# A nanobody against a Streptococcus suis Bsp-like repeat protein

The nanobody covered a patch of aromatic and aliphatic side chains on the target's strands, bordered by loops bearing charged and polar residues. The target was the GBS Bsp-like repeat-containing protein of Streptococcus suis, possibly just one domain of it.

Target sequence: KPTGTITIENRNDAQGTFDVRVTNISSPKDIASVILPTWSQKDDLRWYEATRQSDGSYKLTVNKKDHKYRTGTYTVHLYYKDSNGGLTGAGGTTTHLSEAKPTGTITIENRNDAQGTFDVRVTNVSS

Starting nanobody: QVQLQESGGGLVQAGGSLRLSCAASGNIDSFPFMGWYRQAPGKEREFVAAINYAGDTIYADSVKGRFTISRDNAKNTVYLQMNSLKPEDTAVYYCASILYDYWGQGTQVTVSS

A model of the two together, with the target as the first chain:
């Protein structure tokens, strides 16, 4: 049975990215490429080809801009493509991508519990 | 529970065309992509084509340029358009939910020389 270890690395909510690393790669067939279908919801699934590293692992950087800028749970599956074009599944994993934290000072003013309102002031904003 | 039902197989002369359909029923929201496999007599099943929900495709080298996989998400149906058929394409064709090990019953395609 094909095997591989999928590791999520370098999650960066500010940039909206995370890395996927595949190690411990084994398949009964030759491996011409490593394919990582990745999605947050079914309508943003992308077929990524991972890049082979000098140490024999494979790496991919996923950016939410390619997934309709969605945050939340991302699913990553692992397939090996052989030299004849055959595709064999080898597992899957999930990770979570959060919204970027804004920079700035948030002050709540004029809270009115009876009306369910409050004012928000933002100062010292940076981008 | 997911059920997959293939249709559209049959007998066709070499050089001809055939279109296979795979209708999915049940809880299909958990199957973000679907594929076709085939098995000729005395051989193991081999991958033919796959398609994800967004329409991205991948093909075995033996069928590239001749076969086209497509998907109608409103009908929960996946299609395999097979053109320029050769006798070596003769096989039982199976629709599958990739990684979840759900398979249809298969549909026979026979290409006469």
């Amino acid at each position: 049975k094909p095997t591989g270890t999928i590791t999520i690395e370098n999650r960066n909510d500010a940039q909206g990215t995370f890395d996927v690393r595949v190690t411990n790669i084994s398949s009964p067939k030759d491996i011409a490429s490593v394919i990582l279908p990745t999605w947050s919801q079914k309508d943003d699934l992308r077929w990524y080809e991972a890049t082979r590293q000098s140490d024999g692992s494979y790496k991919l950087t996923v950016n939410k801009k390619d997934h309709k800028y969605r945050t939340g749970t991302y699913t990553v599956h692992l397939y090996y493509k052989d030299s004849n074009g055959g595709l064999t599944g080898a597992g899957g994993t999930t990770t979570h991508l959060s919204e970027a934290k804004p920079t700035g000072t948030i002050t709540i003013e004029n809270r009115n519990d009876a009306q369910g309102t409050f004012d928000v002031r933002v100062t010292n904003v940076s981008s | 529970q997911v059920q997959l039902q293939e249709s559209g197989g049959g007998l066709v002369q070499a050089g001809g065309s055939l279109r296979l359909s795979c209708a999915a029923s049940g809880n299909i929201d958990s199957f973000p992509f679907m594929g076709w496999y085939r098995q000729a007599p005395g051989k193991e099943r081999e991958f033919v084509a796959a398609i994800n929900y967004a329409g991205d495709t991948i093909y075995a080298d033996s069928v590239k340029g001749r076969f086209t996989i497509s998907r109608d998400n409103a009908k929960n149906t996946v299609y395999l358009q097979m053109n320029s058929l050769k006798p070596e394409d003769t096989a039982v064709y199976y629709c599958a939910s990739i990684l979840y090990d759900y398979w249809g019953q298969g549909t026979q395609v026979t290409v006469s020389s």

All structures and binding effects here were computed, and none was measured. Residues are numbered sequentially along each chain, without an antibody numbering scheme. Each candidate was made from, and compared with, the best design so far, called the parent.

## 1. Asp29Glu

Asp29Glu, in CDR1, lowered predicted affinity. Aspartate had formed a salt bridge with target Lys42. Glutamate kept the charge on a longer side chain, but the candidate had no reliable pose to explain the loss.

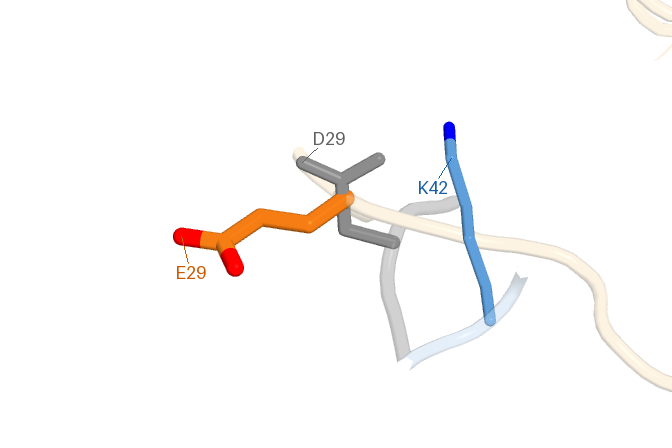
Asp29Glu near target Lys42, with the old side chain gray, the new one orange and target residues blue. Only one of the repeated predictions is pictured each time, with dashes for its possible hydrogen bonds; a bond that most other predictions lack is treated as absent in the text.

## 2. Phe33Ile and Ile98Val

Phe33Ile in CDR1 and Ile98Val in CDR3 were together predicted to be harmless, and the parent stayed. Phe33 had rested on target Pro37, Trp47 and Tyr79; isoleucine traded Tyr79 for Leu45. Val98, like Ile98, lay against target Tyr79. Position 33 apparently did not need an aromatic ring.

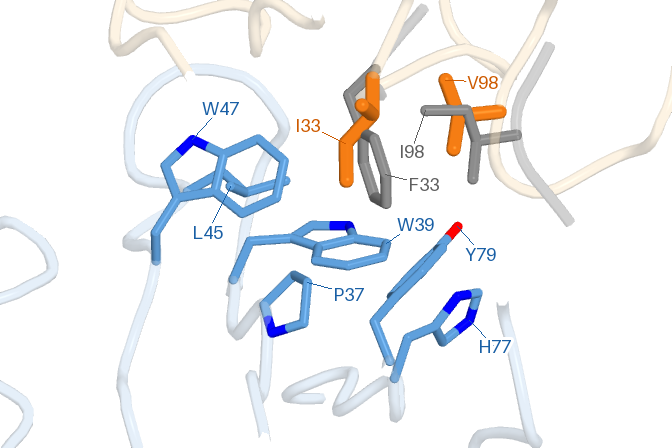
Phe33Ile and Ile98Val with target Pro37, Trp39, Leu45, Trp47, His77 and Tyr79.

## 3. Ala54Leu

Ala54Leu, in CDR2, came out ahead in the prediction and became the parent. Alanine had only grazed target Leu45, whereas leucine packed against target Asp43. Its extra reach probably let it cover more of that loop.

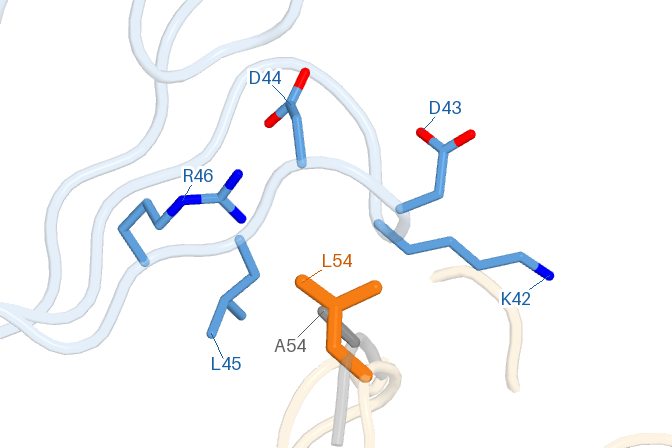
Ala54Leu beside the target stretch from Lys42 to Arg46.

## 4. Asp29Glu

On the new parent, Asp29Glu left predicted affinity about level and was not kept. Aspartate had both packed against target Lys42 and paired with its charge, while glutamate merely brushed it. The weaker contact carried no clear cost.

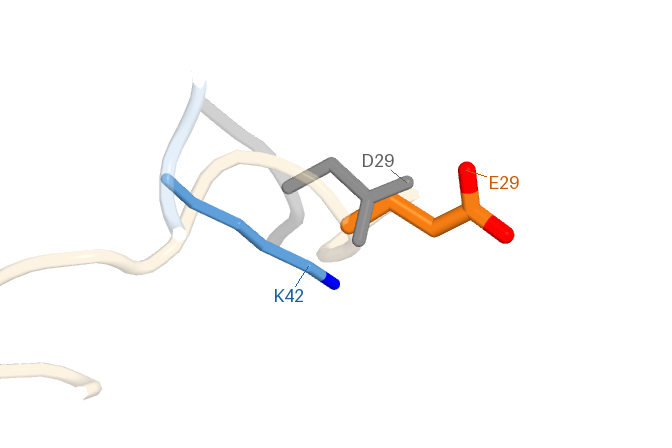
Asp29Glu beside target Lys42.

## 5. Phe33Pro and Leu54Ala

With Phe33Pro and Leu54Ala, predicted affinity was much lower. No dependable pose emerged. The pair removed the ring lying on target Pro37, Trp47 and Tyr79 and undid the leucine at target Asp43. Proline may also have strained CDR1.

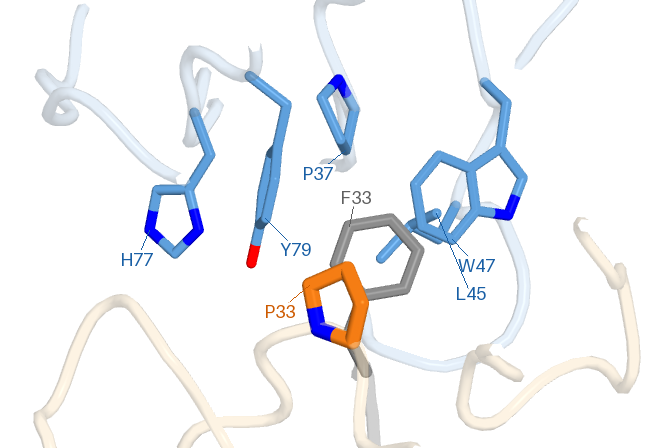
Phe33Pro with target Pro37, Leu45, Trp47, His77 and Tyr79.

## 6. Asp29Glu and Asn52Met

Asp29Glu combined with Asn52Met, in CDR2, fell behind in the prediction. The parent's Asp29 had engaged target Lys42, and Asn52 had lain on target Leu45 and Trp47. The candidate could not be placed confidently, but glutamate alone had been neutral, casting suspicion on methionine or the combination.

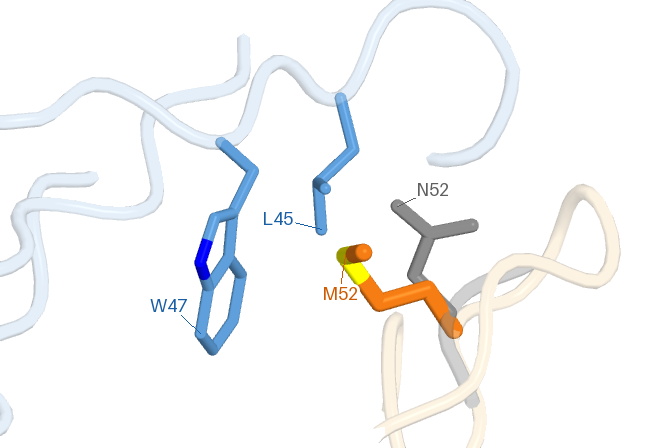
Asn52Met with target Leu45 and Trp47.

## 7. Leu54Tyr and Ile58Asn

Leu54Tyr and Ile58Asn, both in CDR2, were jointly predicted to be very harmful. Leu54 had touched target Asp43, and Ile58 had covered target Trp47 and Leu87. A bulky ring or a polar amide might each have fitted poorly, but the pose was uncertain and neither was tested alone.

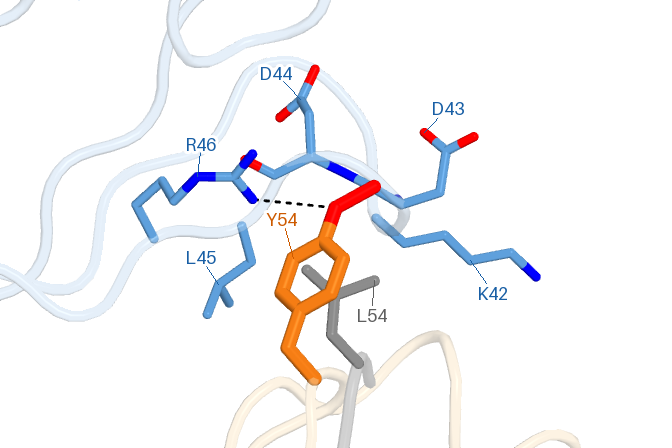
Leu54Tyr beside target Lys42 through Arg46.

## 8. Ile28Val and Asp29Glu

Predicted affinity rose with Ile28Val and Asp29Glu, and both were carried forward. Neither residue at CDR1 position 28 held a steady contact. Glu29 kept the salt bridge to target Lys42 without aspartate's packing, and binder Pro32 now leaned on that lysine. Since glutamate alone had been neutral, valine presumably contributed, perhaps by letting the loop settle differently.

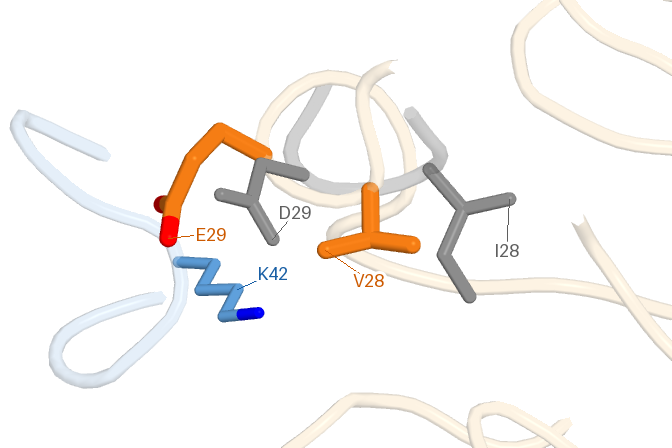
Ile28Val and Asp29Glu near target Lys42.

## 9. Asn52Met

Asn52Met by itself was predicted to be harmful. Methionine met the same target Leu45 and Trp47 as asparagine, but binder Phe33 lost the contact it had by then made with Leu45. The longer side chain may have crowded the ring.

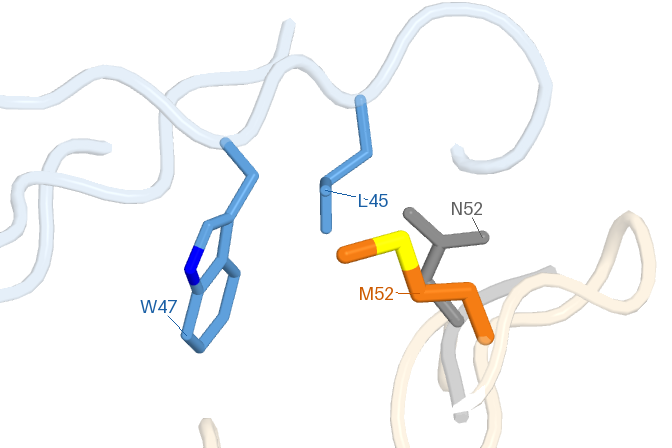
Asn52Met against target Leu45 and Trp47.

## 10. Ser30Leu

Ser30Leu, in CDR1, came out far behind in the prediction. Neither side chain touched the target consistently, though binder Phe33 again lost target Leu45. Loop shape may have mattered, but the contacts did not explain so large a drop.

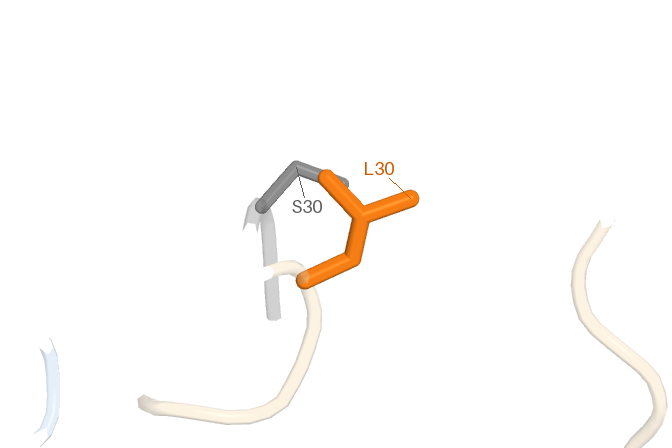
Ser30Leu, with no target residue close enough to draw.

## 11. Phe33Leu and Asn52Met

Phe33Leu with Asn52Met gave higher predicted affinity and became the parent. Phe33 had spanned target Pro37, Trp39, Leu45, Trp47 and Tyr79. Leucine kept only Leu45 and Trp47, which Met52 also touched, as asparagine had. Binder Leu99 gained target Pro37, Val28 reached target Lys42, and Glu29 hydrogen-bonded to that lysine's backbone, while framework Phe47 lost target Gly86.

Methionine alone had been harmful in the prediction, so leucine appeared to make the difference, possibly by leaving room for it. Leucine was never tested alone.

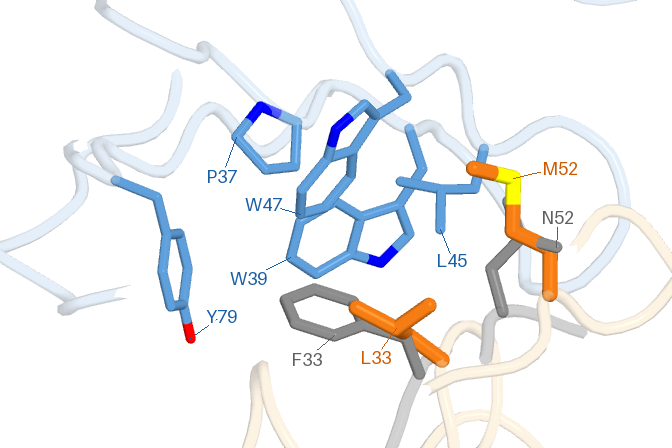
Phe33Leu and Asn52Met with target Pro37, Trp39, Leu45, Trp47 and Tyr79.

## 12. Leu33Lys

Leu33Lys sharply lowered predicted affinity. Leucine had sat on target Leu45 and Trp47, and the lysine candidate found no convincing pose. Burying a charge on this hydrophobic surface was probably costly.

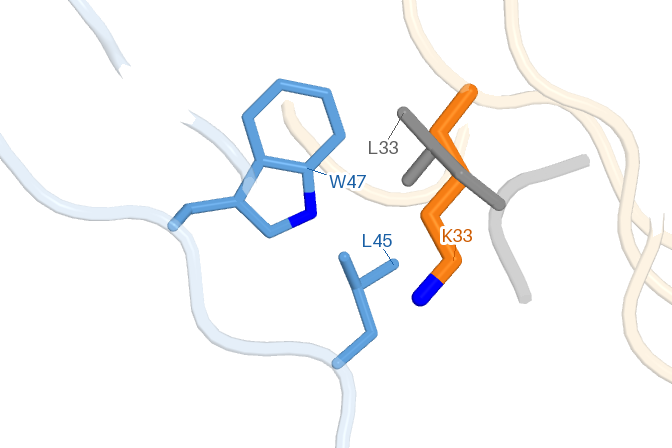
Leu33Lys with target Leu45 and Trp47.

## 13. Leu54Phe

The prediction put Leu54Phe far behind the parent. Phenylalanine still touched target Asp43, but binder Val28 lost its packing on target Lys42, and Glu29 lost both its salt bridge and its hydrogen bond there. The rigid ring may have shifted the nanobody against this loop.

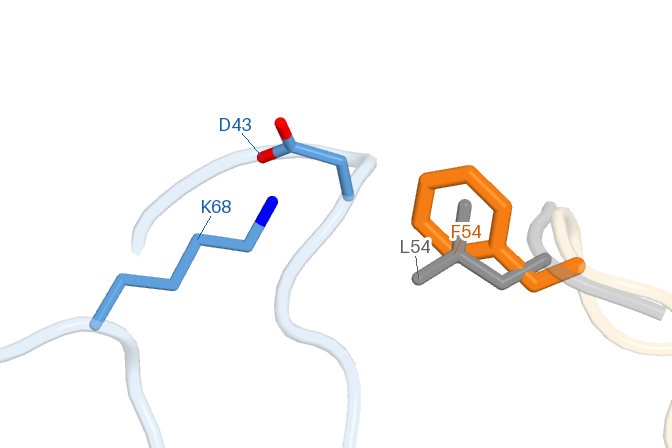
Leu54Phe with target Asp43 and Lys68.

## 14. Tyr100Ser

Tyr100Ser, in CDR3, was predicted to be very harmful. Tyrosine had packed against target Trp39 and hydrogen-bonded to it, whereas serine, probably too short, made no lasting contact. Binder Glu29 also lost its bond to the backbone of target Lys42.

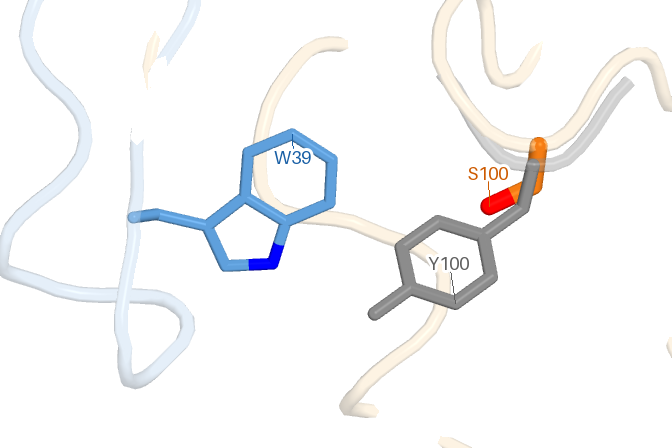
Tyr100Ser near target Trp39.

## 15. Pro32Ser

Predicted affinity fell with Pro32Ser in CDR1. Proline had nestled against target Trp39, Lys42 and Leu45; serine retained only Lys42. Binder Leu99 also lost its backbone hydrogen bond to target His77. Proline likely supplied both nonpolar surface and loop stiffness.

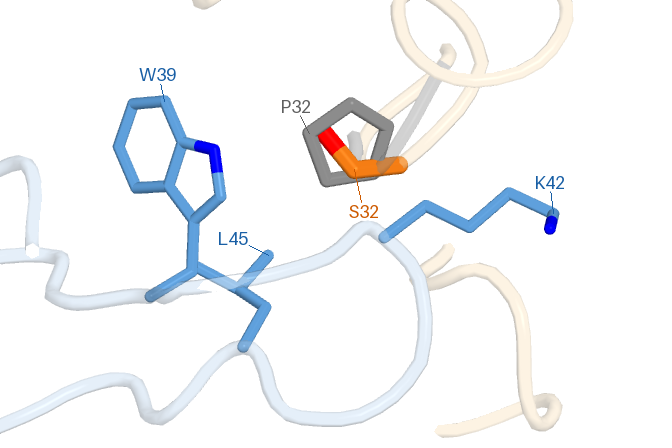
Pro32Ser with target Trp39, Lys42 and Leu45.

## 16. Tyr59Trp and Tyr100Phe

Tyr59Trp in CDR2 and Tyr100Phe came out behind in the prediction. Tyr59 had made no steady contact, and tryptophan only skimmed target Gly85. Phe100 stayed against target Trp39 but lacked the hydroxyl for a hydrogen bond. Binder Tyr37 gained a bond to the backbone of target Leu87, while Glu29 lost its bond to target Lys42's backbone and Leu33 left target Leu45. The missing hydroxyl was a plausible cause, though not an isolated one.

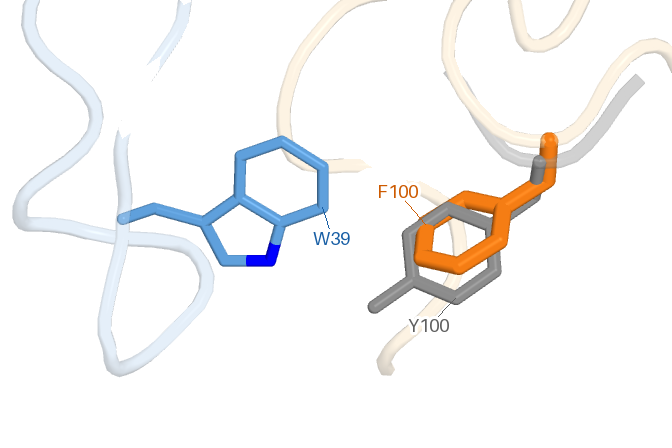
Tyr100Phe beside target Trp39.

## 17. Pro32Gly and Ile98Tyr

Pro32Gly with Ile98Tyr brought a steep fall in predicted affinity. Pro32 had contacted target Trp39, Lys42 and Leu45, and Ile98 had held target Tyr79 through packing and a backbone hydrogen bond. With no trustworthy pose, a looser CDR1 and an oversized ring both remained possible explanations.

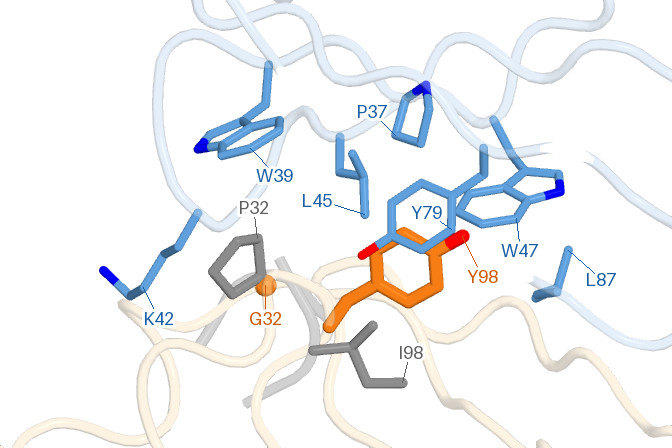
Pro32Gly and Ile98Tyr, laid onto the parent's pose, with target Pro37, Trp39, Lys42, Leu45, Trp47, Tyr79 and Leu87.

## 18. Glu29Asp and Ile98Val

For Glu29Asp and Ile98Val, predicted affinity was far lower. Aspartate kept the salt bridge to target Lys42 but not the bond to its backbone, and binder Val28 slipped off that lysine. Val98 preserved isoleucine's contacts with target Tyr79. This hinted that glutamate's reach mattered in this parent, although valine could not be cleared.

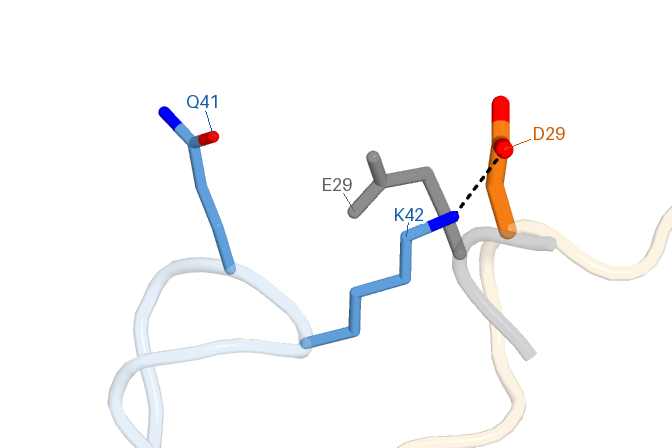
Glu29Asp with target Gln41 and Lys42.

## 19. Leu99Asn and Tyr100Ser

Leu99Asn and Tyr100Ser, both in CDR3, finished far behind in the prediction. Leu99 had packed against target Pro37, Trp39, Leu45, His77 and Tyr79. Asparagine kept only the Trp39 packing and the backbone hydrogen bond to His77, and Ser100 lost tyrosine's hold on Trp39. Binder Tyr37 and Phe47 gained contacts with target Leu87 and Gly86, respectively, while Glu29's backbone contact and Leu33's packing on target Leu45 disappeared. Serine alone had already caused a large predicted loss, leaving asparagine's share unknown.

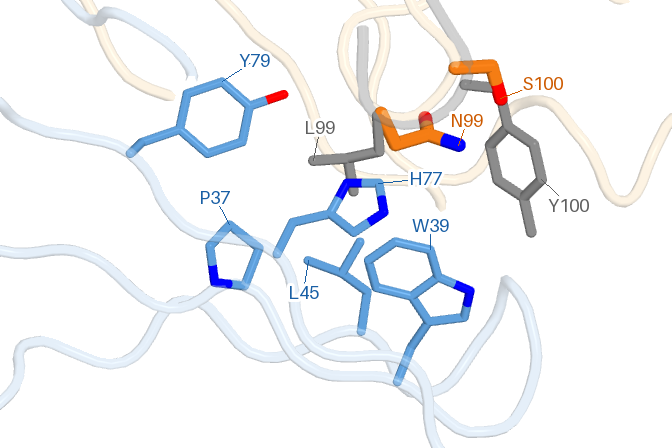
Leu99Asn and Tyr100Ser with target Pro37, Trp39, Leu45, His77 and Tyr79.

## What the predictions favored

The best design was candidate 11, carrying Ile28Val, Asp29Glu, Phe33Leu, Asn52Met and Ala54Leu. It came out far ahead of the start in the prediction, with moderate confidence in its modelled interface.

Final nanobody: QVQLQESGGGLVQAGGSLRLSCAASGNVESFPLMGWYRQAPGKEREFVAAIMYLGDTIYADSVKGRFTISRDNAKNTVYLQMNSLKPEDTAVYYCASILYDYWGQGTQVTVSS

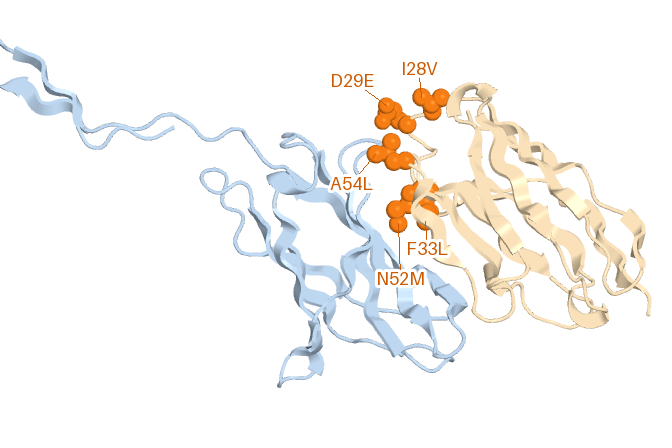
The final complex, with the target pale blue, the binder pale orange and side chains that differ from the start as orange spheres.

The predictions favored nonpolar cover for target Leu45 and Trp47, supplied by binder Leu33 paired with Met52, alongside Pro32 and Ile58. In CDR3, Ile98 and Leu99 lay on target Tyr79, with Leu99 spreading across the hydrophobic patch, while Tyr100 offered target Trp39 a ring and a hydroxyl. Framework Phe47 and Asp61 contacted target Leu87 and Asn84, but were never varied.

At the target's charged loop, the predictions favored binder Glu29, accompanied by Val28, for Lys42, and a medium-sized aliphatic residue at position 54 for Asp43. They argued against a charge at binder position 33, an aromatic ring at 54, leucine at 30, and replacing Pro32 or Tyr100 with a small residue. Glu29 and Met52 were favored only with the right neighbors.